Editing a minibinder against a Bdellovibrionales DUF4325 protein

The target is a DUF4325 domain-containing protein from unclassified Bdellovibrionales, possibly a single domain of it, and the binder is a 75-residue minibinder. All structures and outcomes here are computed, and none has been checked by experiment.

Target sequence: MKILMMNKYGSVLTGREFGKDTMEKIARNIEYPVCLDFLGVNSLGSSFADEVIIPIAKNQQNKITVQNVKTAVWDCLQDVATDGGIEIDRSIT

Starting design: SPKELRYALQTLFAENLIEISAEQPDKRFTFNELVKIQQKRLPKISKVITQKGVRFLLKELRIPKRGDKYFIPLN

Modelled complex:
């Protein structure tokens, strides 16, 4: 399973337009399935997650593993997963 | 570019909320209190901190609200 480092795109990942720009960059080279690593990511916005996390999960059977998530980021991911009909599993750190 | 400036400002605003969450984890704030705190903590850009910008960020980060007060669980 490949690991995608989200901190490559910033420490604060918010906004739909930023999400669309980011997903465009990710899509060029992504090889599914991926695990998302959130080390160094302090905040995640729901619009950004809608544009990045949801499409990635949908390309791997609506399931995605995440790691190194601080509590605030995990709370956002859980809300987004519920709204978007995907399953997000957290590796314990 | 205007897009990159917007992303940088969103980063600064979010980081300020994270600091507030760490310093005052049990405190709840009205919308107007959050606008004023953001302006006070970021005085170099206080004129570009708008009610719309603060409202966007509260929605984007899904900051919980009870009545007219927000609890900021970003730490």
């Amino acid at each position: 399973m490949k690991i995608l480092m989200m901190n490559k795109y910033g420490s604060v990942l918010t906004g739909r337009e930023f999400g669309k720009d980011t997903m465009e960059k990710i899509a060029r080279n992504i090889e599914y399935p991926v695990c998302l690593d959130f080390l160094g990511v302090n905040s995640l916005g729901s619009s950004f997650a809608d544009e990045v996390i949801i499409p990635i999960a949908k390309n791997q059977q609506n399931k995605i593993t995440v790691q190194n998530v601080k509590t605030a980021v995990w709370d956002c991911l859980q809300d987004v997963a519920t709204d978007g009909g995907i399953e997000i599993d957290r590796s314990i750190t | 570019s205007p897009k990159e400036l917007r992303y940088a400002l969103q980063t600064l605003f979010a980081e300020n909320l994270i600091e507030i969450s760490a310093e005052q984890p049990d405190k709840r704030f009205t919308f107007n209190e959050l606008v004023k705190i953001q302006q006070k903590r970021l005085p170099k850009i206080s004129k570009v901190i708008t009610q719309k910008g603060v409202r966007f960020l509260l929605k984007e980060l899904r900051i919980p609200k009870r009545g007219d007060k927000y609890f900021i669980p970003l730490n």

The starting design meets the target mainly through helix 1 and the end of helix 3. On binder helix 1, Lys3 and Arg6 form salt bridges with target Asp21 and Glu17, respectively, and Tyr7 lies against target Glu17 and Phe18. Further along, binder Thr11 and Ala14 cover target Val12. On helix 3, binder Glu60 sits between the target's Thr14–Gly15 loop and the helix beginning at target Ser46, with binder Arg62 in the loop just beyond.

Each variant is built on and compared with the reference, meaning the best design so far. The starting design is the first reference.

The first variant combines I18Q and R62E. Binder Ile18 rests on target Asn42, while Arg62 lies against target Ser46 and Asp79 and forms a salt bridge with Asp83. Predicted binding is weaker. The variant cannot be placed reliably, so there are no new contacts to read. A glutamate facing the target's aspartates probably turns attraction into repulsion, though I18Q may contribute.

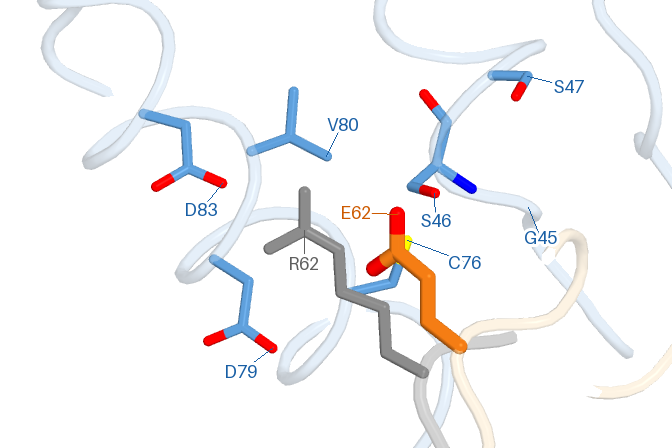
R62E laid onto the reference pose near target Ser46, Asp79 and Asp83, with the old side chain gray, the new one orange and target residues blue. In every panel, a dashed line is a polar contact in that particular model; only those that persist from model to model count as bonds in the text.

Next come I18L and L61F. Binder Ile18 contacts target Asn42, and Leu61, on helix 3, only grazes target Thr14, Ser43, Leu44 and Gly45. Predicted binding is about the same, and the reference stays. Leu18 keeps the Asn42 contact, while Phe61 presses against the residues that leucine grazed and reaches target Val12. Binder Tyr7 and Gln10 gain contact with target Thr14, but Tyr7 loses its hydrogen bond to target Asp21, and Glu60 loses contacts with target Thr14 and Phe48. The gains and losses may cancel.

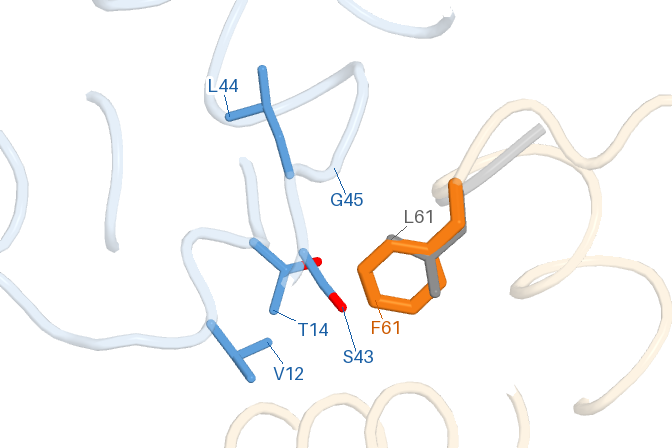
L61F beside target Val12, Thr14, Ser43, Leu44 and Gly45.

R6T and K59M replace two basic binder residues: Arg6, which pairs with target Glu17, and Lys59 on helix 3, which brushes target Ser46. The edits are predicted to destabilize the complex greatly. No dependable pose emerges. Threonine cannot keep the salt bridge, which is a plausible cause, but its effect cannot be separated from that of K59M.

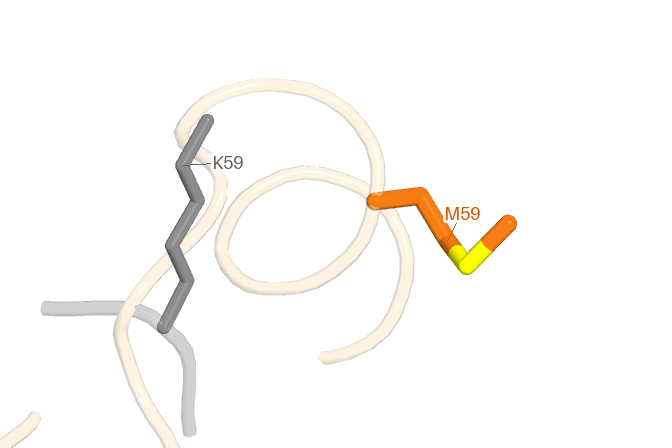
K59M laid onto the reference pose, with no target residue close enough to draw.

Another variant pairs R6H with E60Y. Binder Arg6 bridges to target Glu17. Binder Glu60 fits against target Thr14, Gly45 and Ser47, with hydrogen bonds to Ser46, Ser47 and the backbone of Gly15 and Phe48. Predicted binding is much weaker, and the binder has no clear placement. The first turn of a helix exposes backbone NH groups that suit a carboxylate, so a bulky, neutral tyrosine is probably a poor match here.

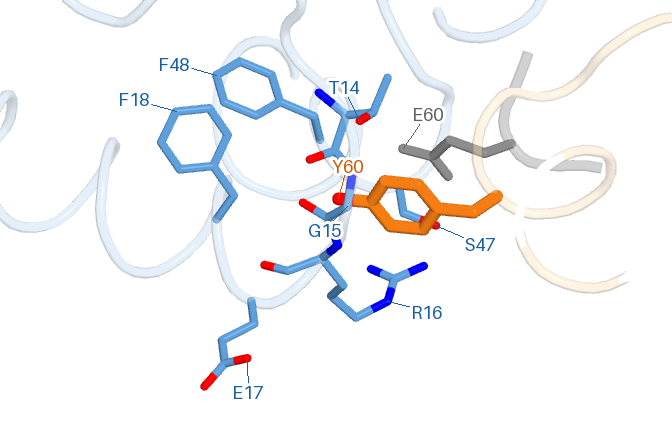
E60Y overlaid on the reference pose near target Thr14, Gly15, Ser47 and Phe48.

E15G and E60P change binder Glu15, which hydrogen-bonds to target Ser11 from helix 1, and Glu60, at the start of the target's Ser46 helix. The pair is predicted to be strongly destabilizing, and the pose is unresolved. Proline has neither a carboxylate nor a backbone NH, and glycine has no side chain to offer Ser11. Both may also unsettle their own helices.

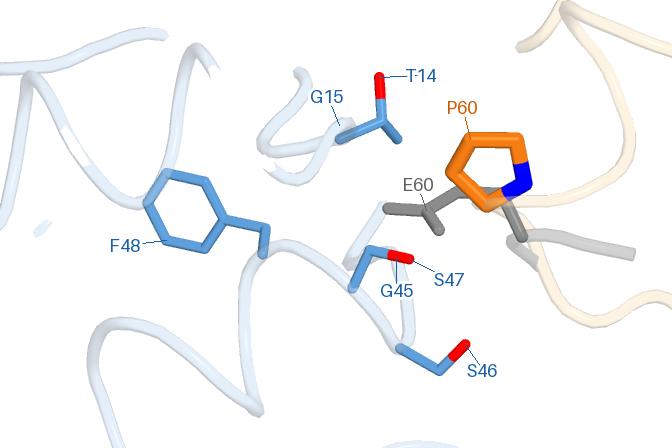
E60P on the reference pose, with target Thr14, Gly15 and Gly45 through Phe48.

In the variant with E60K and P73S, the residues replaced are binder Glu60, bonded to the target backbone, and Pro73, a loop residue in light contact with target Ala72. Predicted binding is far weaker. The model yields no trustworthy arrangement. Lysine likely puts a positive hydrogen-bond donor where the target backbone favors an acceptor.

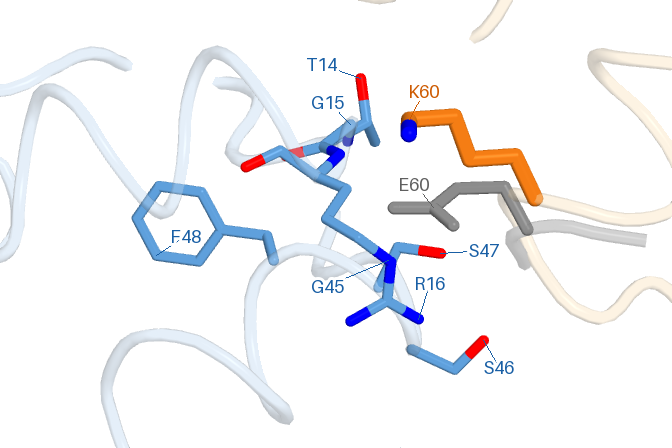
E60K laid onto the reference pose beside target Gly15, Arg16, Ser46 and Ser47.

R6N and E15S both fall on binder helix 1, where Arg6 pairs with target Glu17 and Glu15 bonds to target Ser11. Together they are predicted to destabilize the complex severely, leaving its geometry uncertain. The shorter, neutral side chains probably fail to reach those partners. Since Glu60 is still present, it appears unable to hold the interface alone.

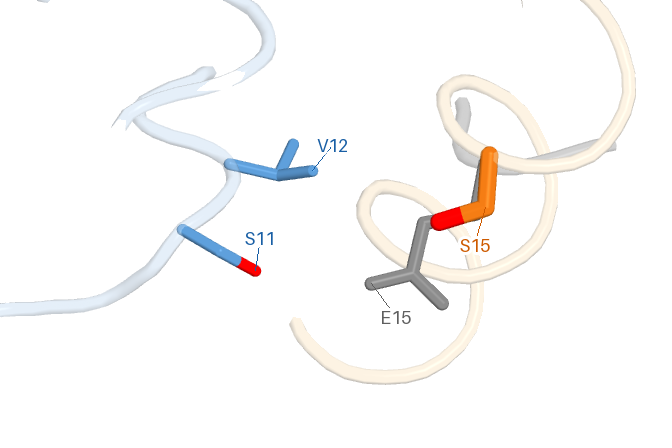
E15S overlaid on the reference pose near target Ser11 and Val12.

F71Y and L74M sit in the binder's C-terminal loop. Phe71 has no lasting contact with the target, and the Leu74 backbone hydrogen-bonds to target Lys70. Predicted binding is much stronger, and both edits enter the reference. Tyr71 also stays off the target, and Met74 only skims target Ser43 and Ala72. Elsewhere, binder Phe56 on helix 3 now settles against target Thr14 and Gly15. The edited residues' own contacts do not explain the gain, which may come from a change in how helix 3 is seated.

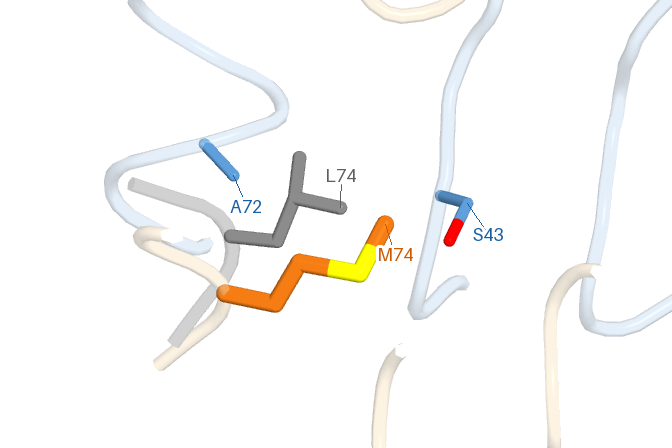
L74M near target Ser43 and Ala72.

On this reference, E60R and R62V replace binder Glu60, bonded into the start of the target helix, and Arg62, which meets target Asp79 and Asp83. A large destabilization of the complex is predicted, with no reliable pose. Arginine at 60 presumably brings an unsuitable charge and too much length, while valine at 62 cannot form a salt bridge.

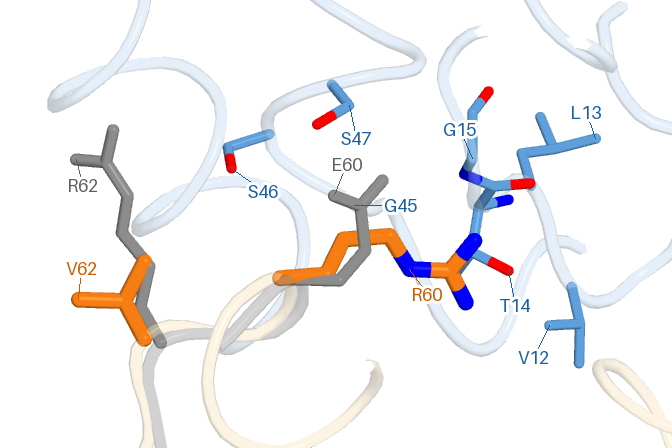
E60R and R62V laid onto the reference pose, with target Val12 through Gly15 and Gly45 through Ser47.

L61F returns, now with Q24M. Binder Gln24 is a loop residue without a regular target partner, and Leu61 lightly touches target Thr14 and Ser43 through Gly45. The variant is predicted to stabilize the complex and becomes the reference. Phe61 packs against that whole patch, Met24 makes no persistent contact, and binder Arg62 loses its packing with target Asp79. The broad ring probably fills space that leucine leaves open. Still, L61F gave no net gain alongside I18L, so Met24 or the surrounding sequence may matter too.

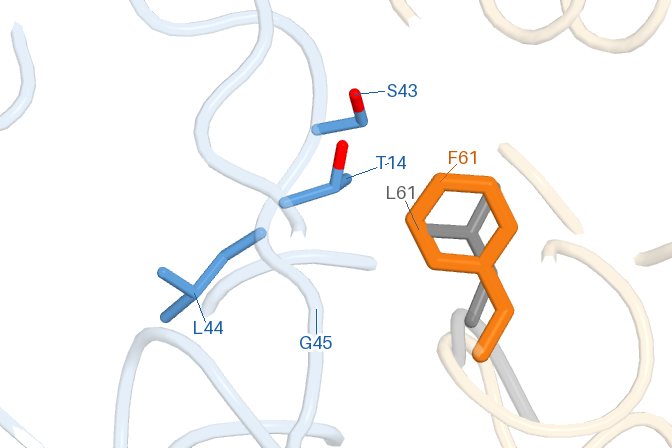
L61F with target Thr14, Ser43, Leu44 and Gly45.

Q10Y and F61V alter two binder residues near target Thr14. Gln10 grazes it from helix 1, and Phe61 covers it along with target Ser43 through Gly45. Predicted binding is much weaker. Tyr10 finds no stable partner, and Val61 hardly reaches the patch. Binder Tyr7 loses its packing with target Glu17, although Glu60 gains packing with target Ser46 and Arg62 a salt bridge to Asp79. Valine is probably too small, and the loss of glutamine may add to the cost.

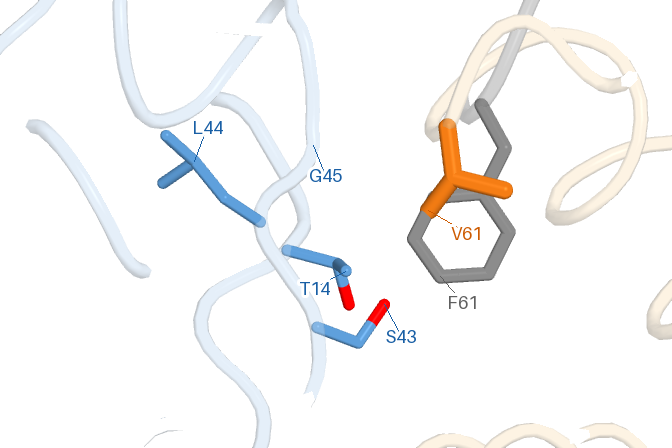
F61V beside target Thr14 and Ser43 through Gly45.

F56A and F61M exchange two aromatic residues on binder helix 3. Phe56 lies on target Thr14 and Gly15, and Phe61 on Thr14 and the Ser43 loop. These edits are predicted to destabilize the complex sharply. Without a credible pose the new contacts are unknown, but removing both rings likely strips away much of the packing around Glu60.

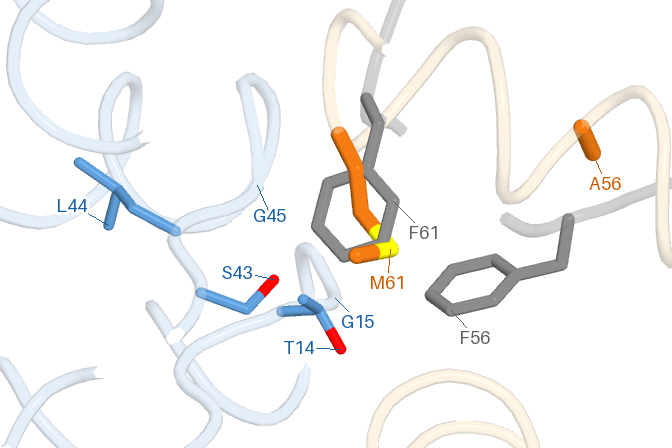
F61M and F56A with target Thr14, Gly15 and Ser43 through Gly45.

R62N and P73A are both loop edits. Binder Arg62 rests on target Ser46 and pairs with Asp83, while Pro73 brushes target Ala72. Predicted binding is weaker. Asn62 makes only glancing contact with target Ser46 and Asp79, and Ala73 has no consistent contact. The missing salt bridge is the simplest explanation, though neither edit is tested alone.

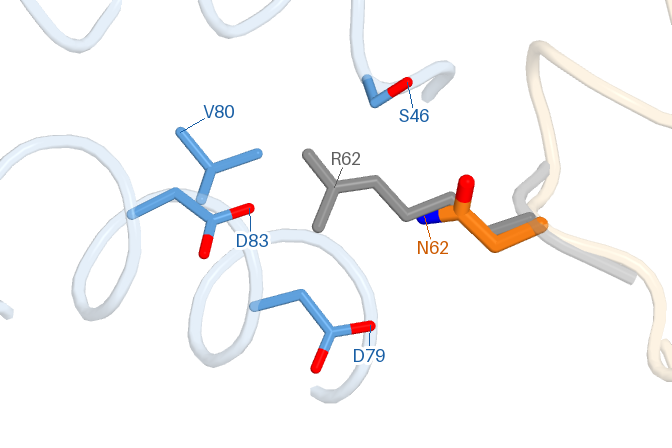
R62N near target Ser46, Asp79, Val80 and Asp83.

The next variant carries I18S and F61L. Binder Ile18 by now only skims target Asn42 and Ser43, whereas Phe61 sits against Thr14 and the Ser43 loop. The complex is predicted to be far less stable. Ser18 has no sustained contact, and Leu61 meets the patch only lightly. Binder Phe56 comes off target Thr14, and Glu60 and Arg62 each lose some contact with target Ser46. Binder Gln10 gains a hydrogen bond to Thr14, and Arg62 a salt bridge to Asp79. The pattern suggests that the ring at 61 helps seat its neighbors, although I18S may share the responsibility.

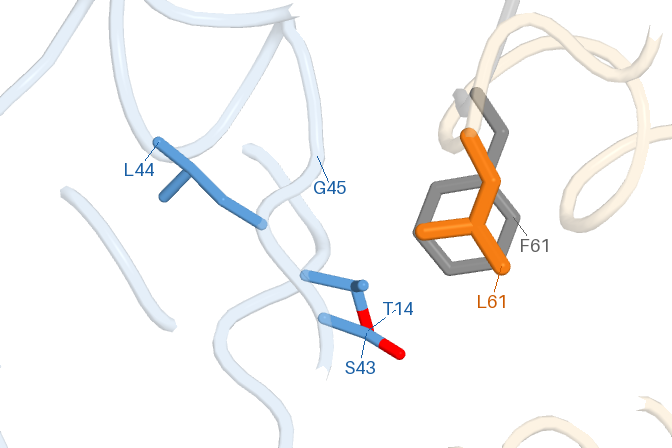
F61L next to target Thr14, Ser43, Leu44 and Gly45.

R6I and E60N put neutral residues in place of binder Arg6, the partner of target Glu17, and Glu60, which bonds to the backbone of target Gly15, Ser47 and Phe48. Predicted binding is far weaker, and no placement can be trusted. Asparagine can hydrogen-bond but probably lacks the reach and charge for this site, and isoleucine gives up the salt bridge.

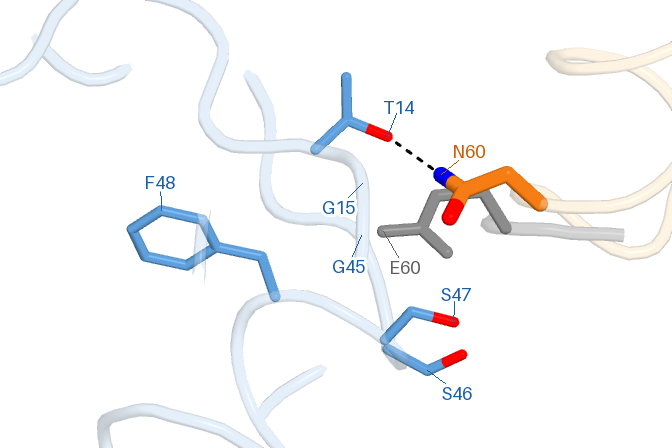
E60N overlaid on the reference pose among target Thr14, Gly15 and Gly45 through Phe48.

E60D comes with Y71F. Binder Glu60 spans the site from target Thr14 to Phe48, while Tyr71 has no regular target contact. The pair is predicted to destabilize the complex greatly. Asp60 keeps much of the network and hydrogen-bonds to target Thr14, but lacks the bond to the Phe48 backbone. Neither it nor binder Phe56 now packs against Thr14, while binder Lys3 gains a salt bridge to target Glu17. The shorter acid may fit less well. However, Y71F also undoes part of an earlier favorable pair, so either edit could be responsible.

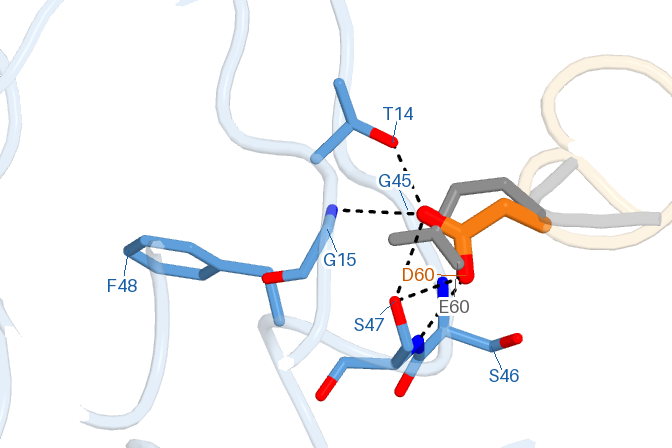
E60D with target Thr14, Gly15, Ser46, Ser47 and Phe48.

E60Y appears again, this time with R62K. Binder Glu60 caps the target's Ser46 helix, and Arg62 touches Ser46 and pairs with target Asp83. Predicted binding is much weaker, with no well-defined pose. Lysine preserves the positive charge at 62, which points toward tyrosine at 60 as the likelier cause.

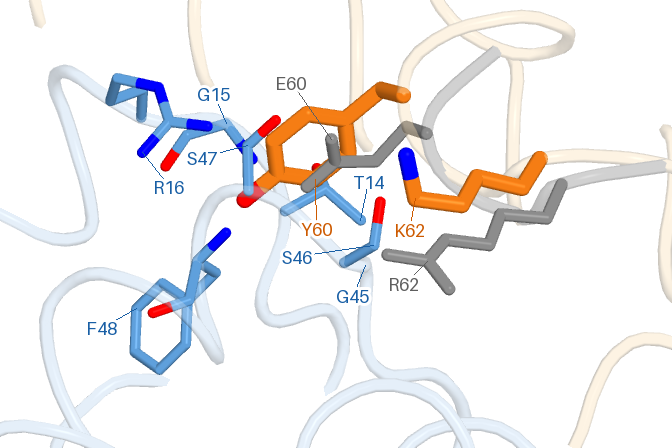
E60Y and R62K laid onto the reference pose near target Thr14 through Arg16 and Gly45 through Phe48.

G53Y and K59D lie on binder helix 3. Gly53 has no persistent target contact, and Lys59 just reaches target Ser46. Predicted binding is stronger, and both edits are carried forward. Tyr53 remains off the target and Asp59 still only brushes Ser46, but binder Gln10 now hydrogen-bonds to the side chain and backbone of target Thr14. Contacts at the edited positions do not account for the result. Replacing a flexible glycine may steady the helix, or the altered charge may help.

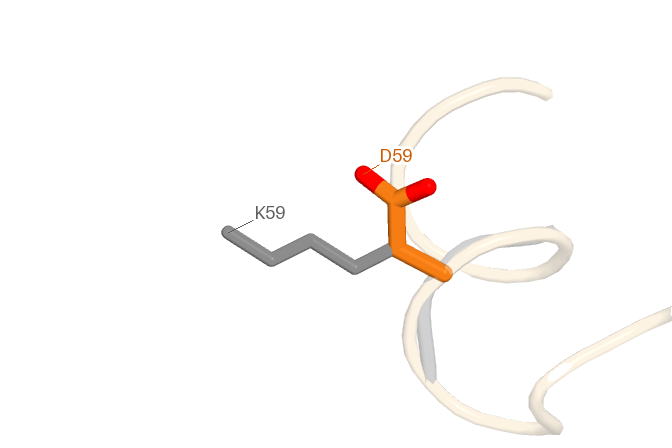
K59D, with no target residue near enough to be shown.

E4L and I18M sit toward opposite ends of binder helix 1. Glu4 has no regular target partner, and Ile18 grazes target Asn42 and Ser43. Predicted binding is essentially unchanged, so the reference stays. Leu4 makes no lasting contact, while Met18 packs against Asn42 and Ser43. Extra packing at this edge seems to add little.

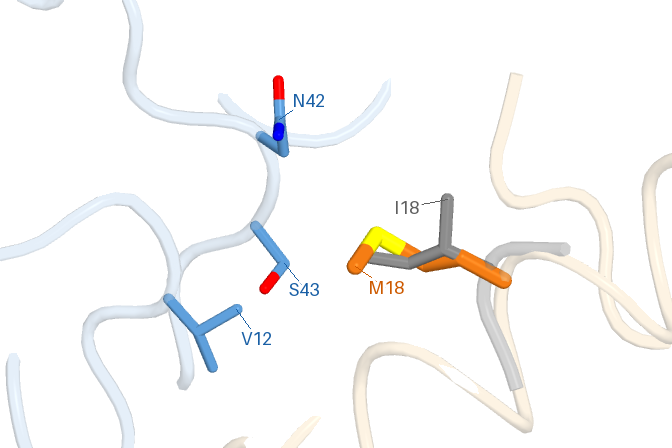
I18M near target Val12, Asn42 and Ser43.

The best design overall carries Q24M, G53Y, K59D, L61F, F71Y and L74M. Its predicted binding is much stronger than that of the starting design, and its interface is modelled with confidence.

Final design: SPKELRYALQTLFAENLIEISAEMPDKRFTFNELVKIQQKRLPKISKVITQKYVRFLLDEFRIPKRGDKYYIPMN

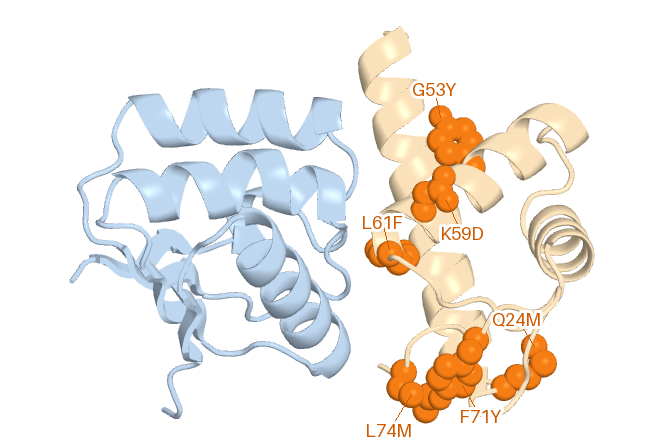
The whole final complex, with the target pale blue, the binder pale orange and the side chains that differ from the start as orange spheres.

For this target, the predictions favor a glutamate at binder position 60, reaching the backbone of target Gly15, Ser47 and Phe48. Every variant that replaces it has much weaker predicted binding, although each also carries another edit. Around it they favor aromatic rings, with binder Phe56 over target Thr14 and Gly15, and Phe61 over Thr14 and Ser43 through Gly45.

The target's acidic residues are best met by long, positive side chains: binder Lys3 for Asp21, Arg6 for Glu17 and Arg62 for Asp83. The favored helix 1 also places Tyr7 against target Glu17 and Phe18, a polar Gln10 at Thr14, and the small Thr11 and Ala14 over Val12. Binder Met24, Tyr53, Asp59, Tyr71 and Met74 are worth keeping, though they make little direct contact and their separate effects are unknown. Position 18 appears to tolerate isoleucine, leucine or methionine.

The predictions argue against changing the length or charge of Glu60, shrinking the rings at 56 and 61, or putting neutral or acidic residues in place of the arginines that face the target's acids.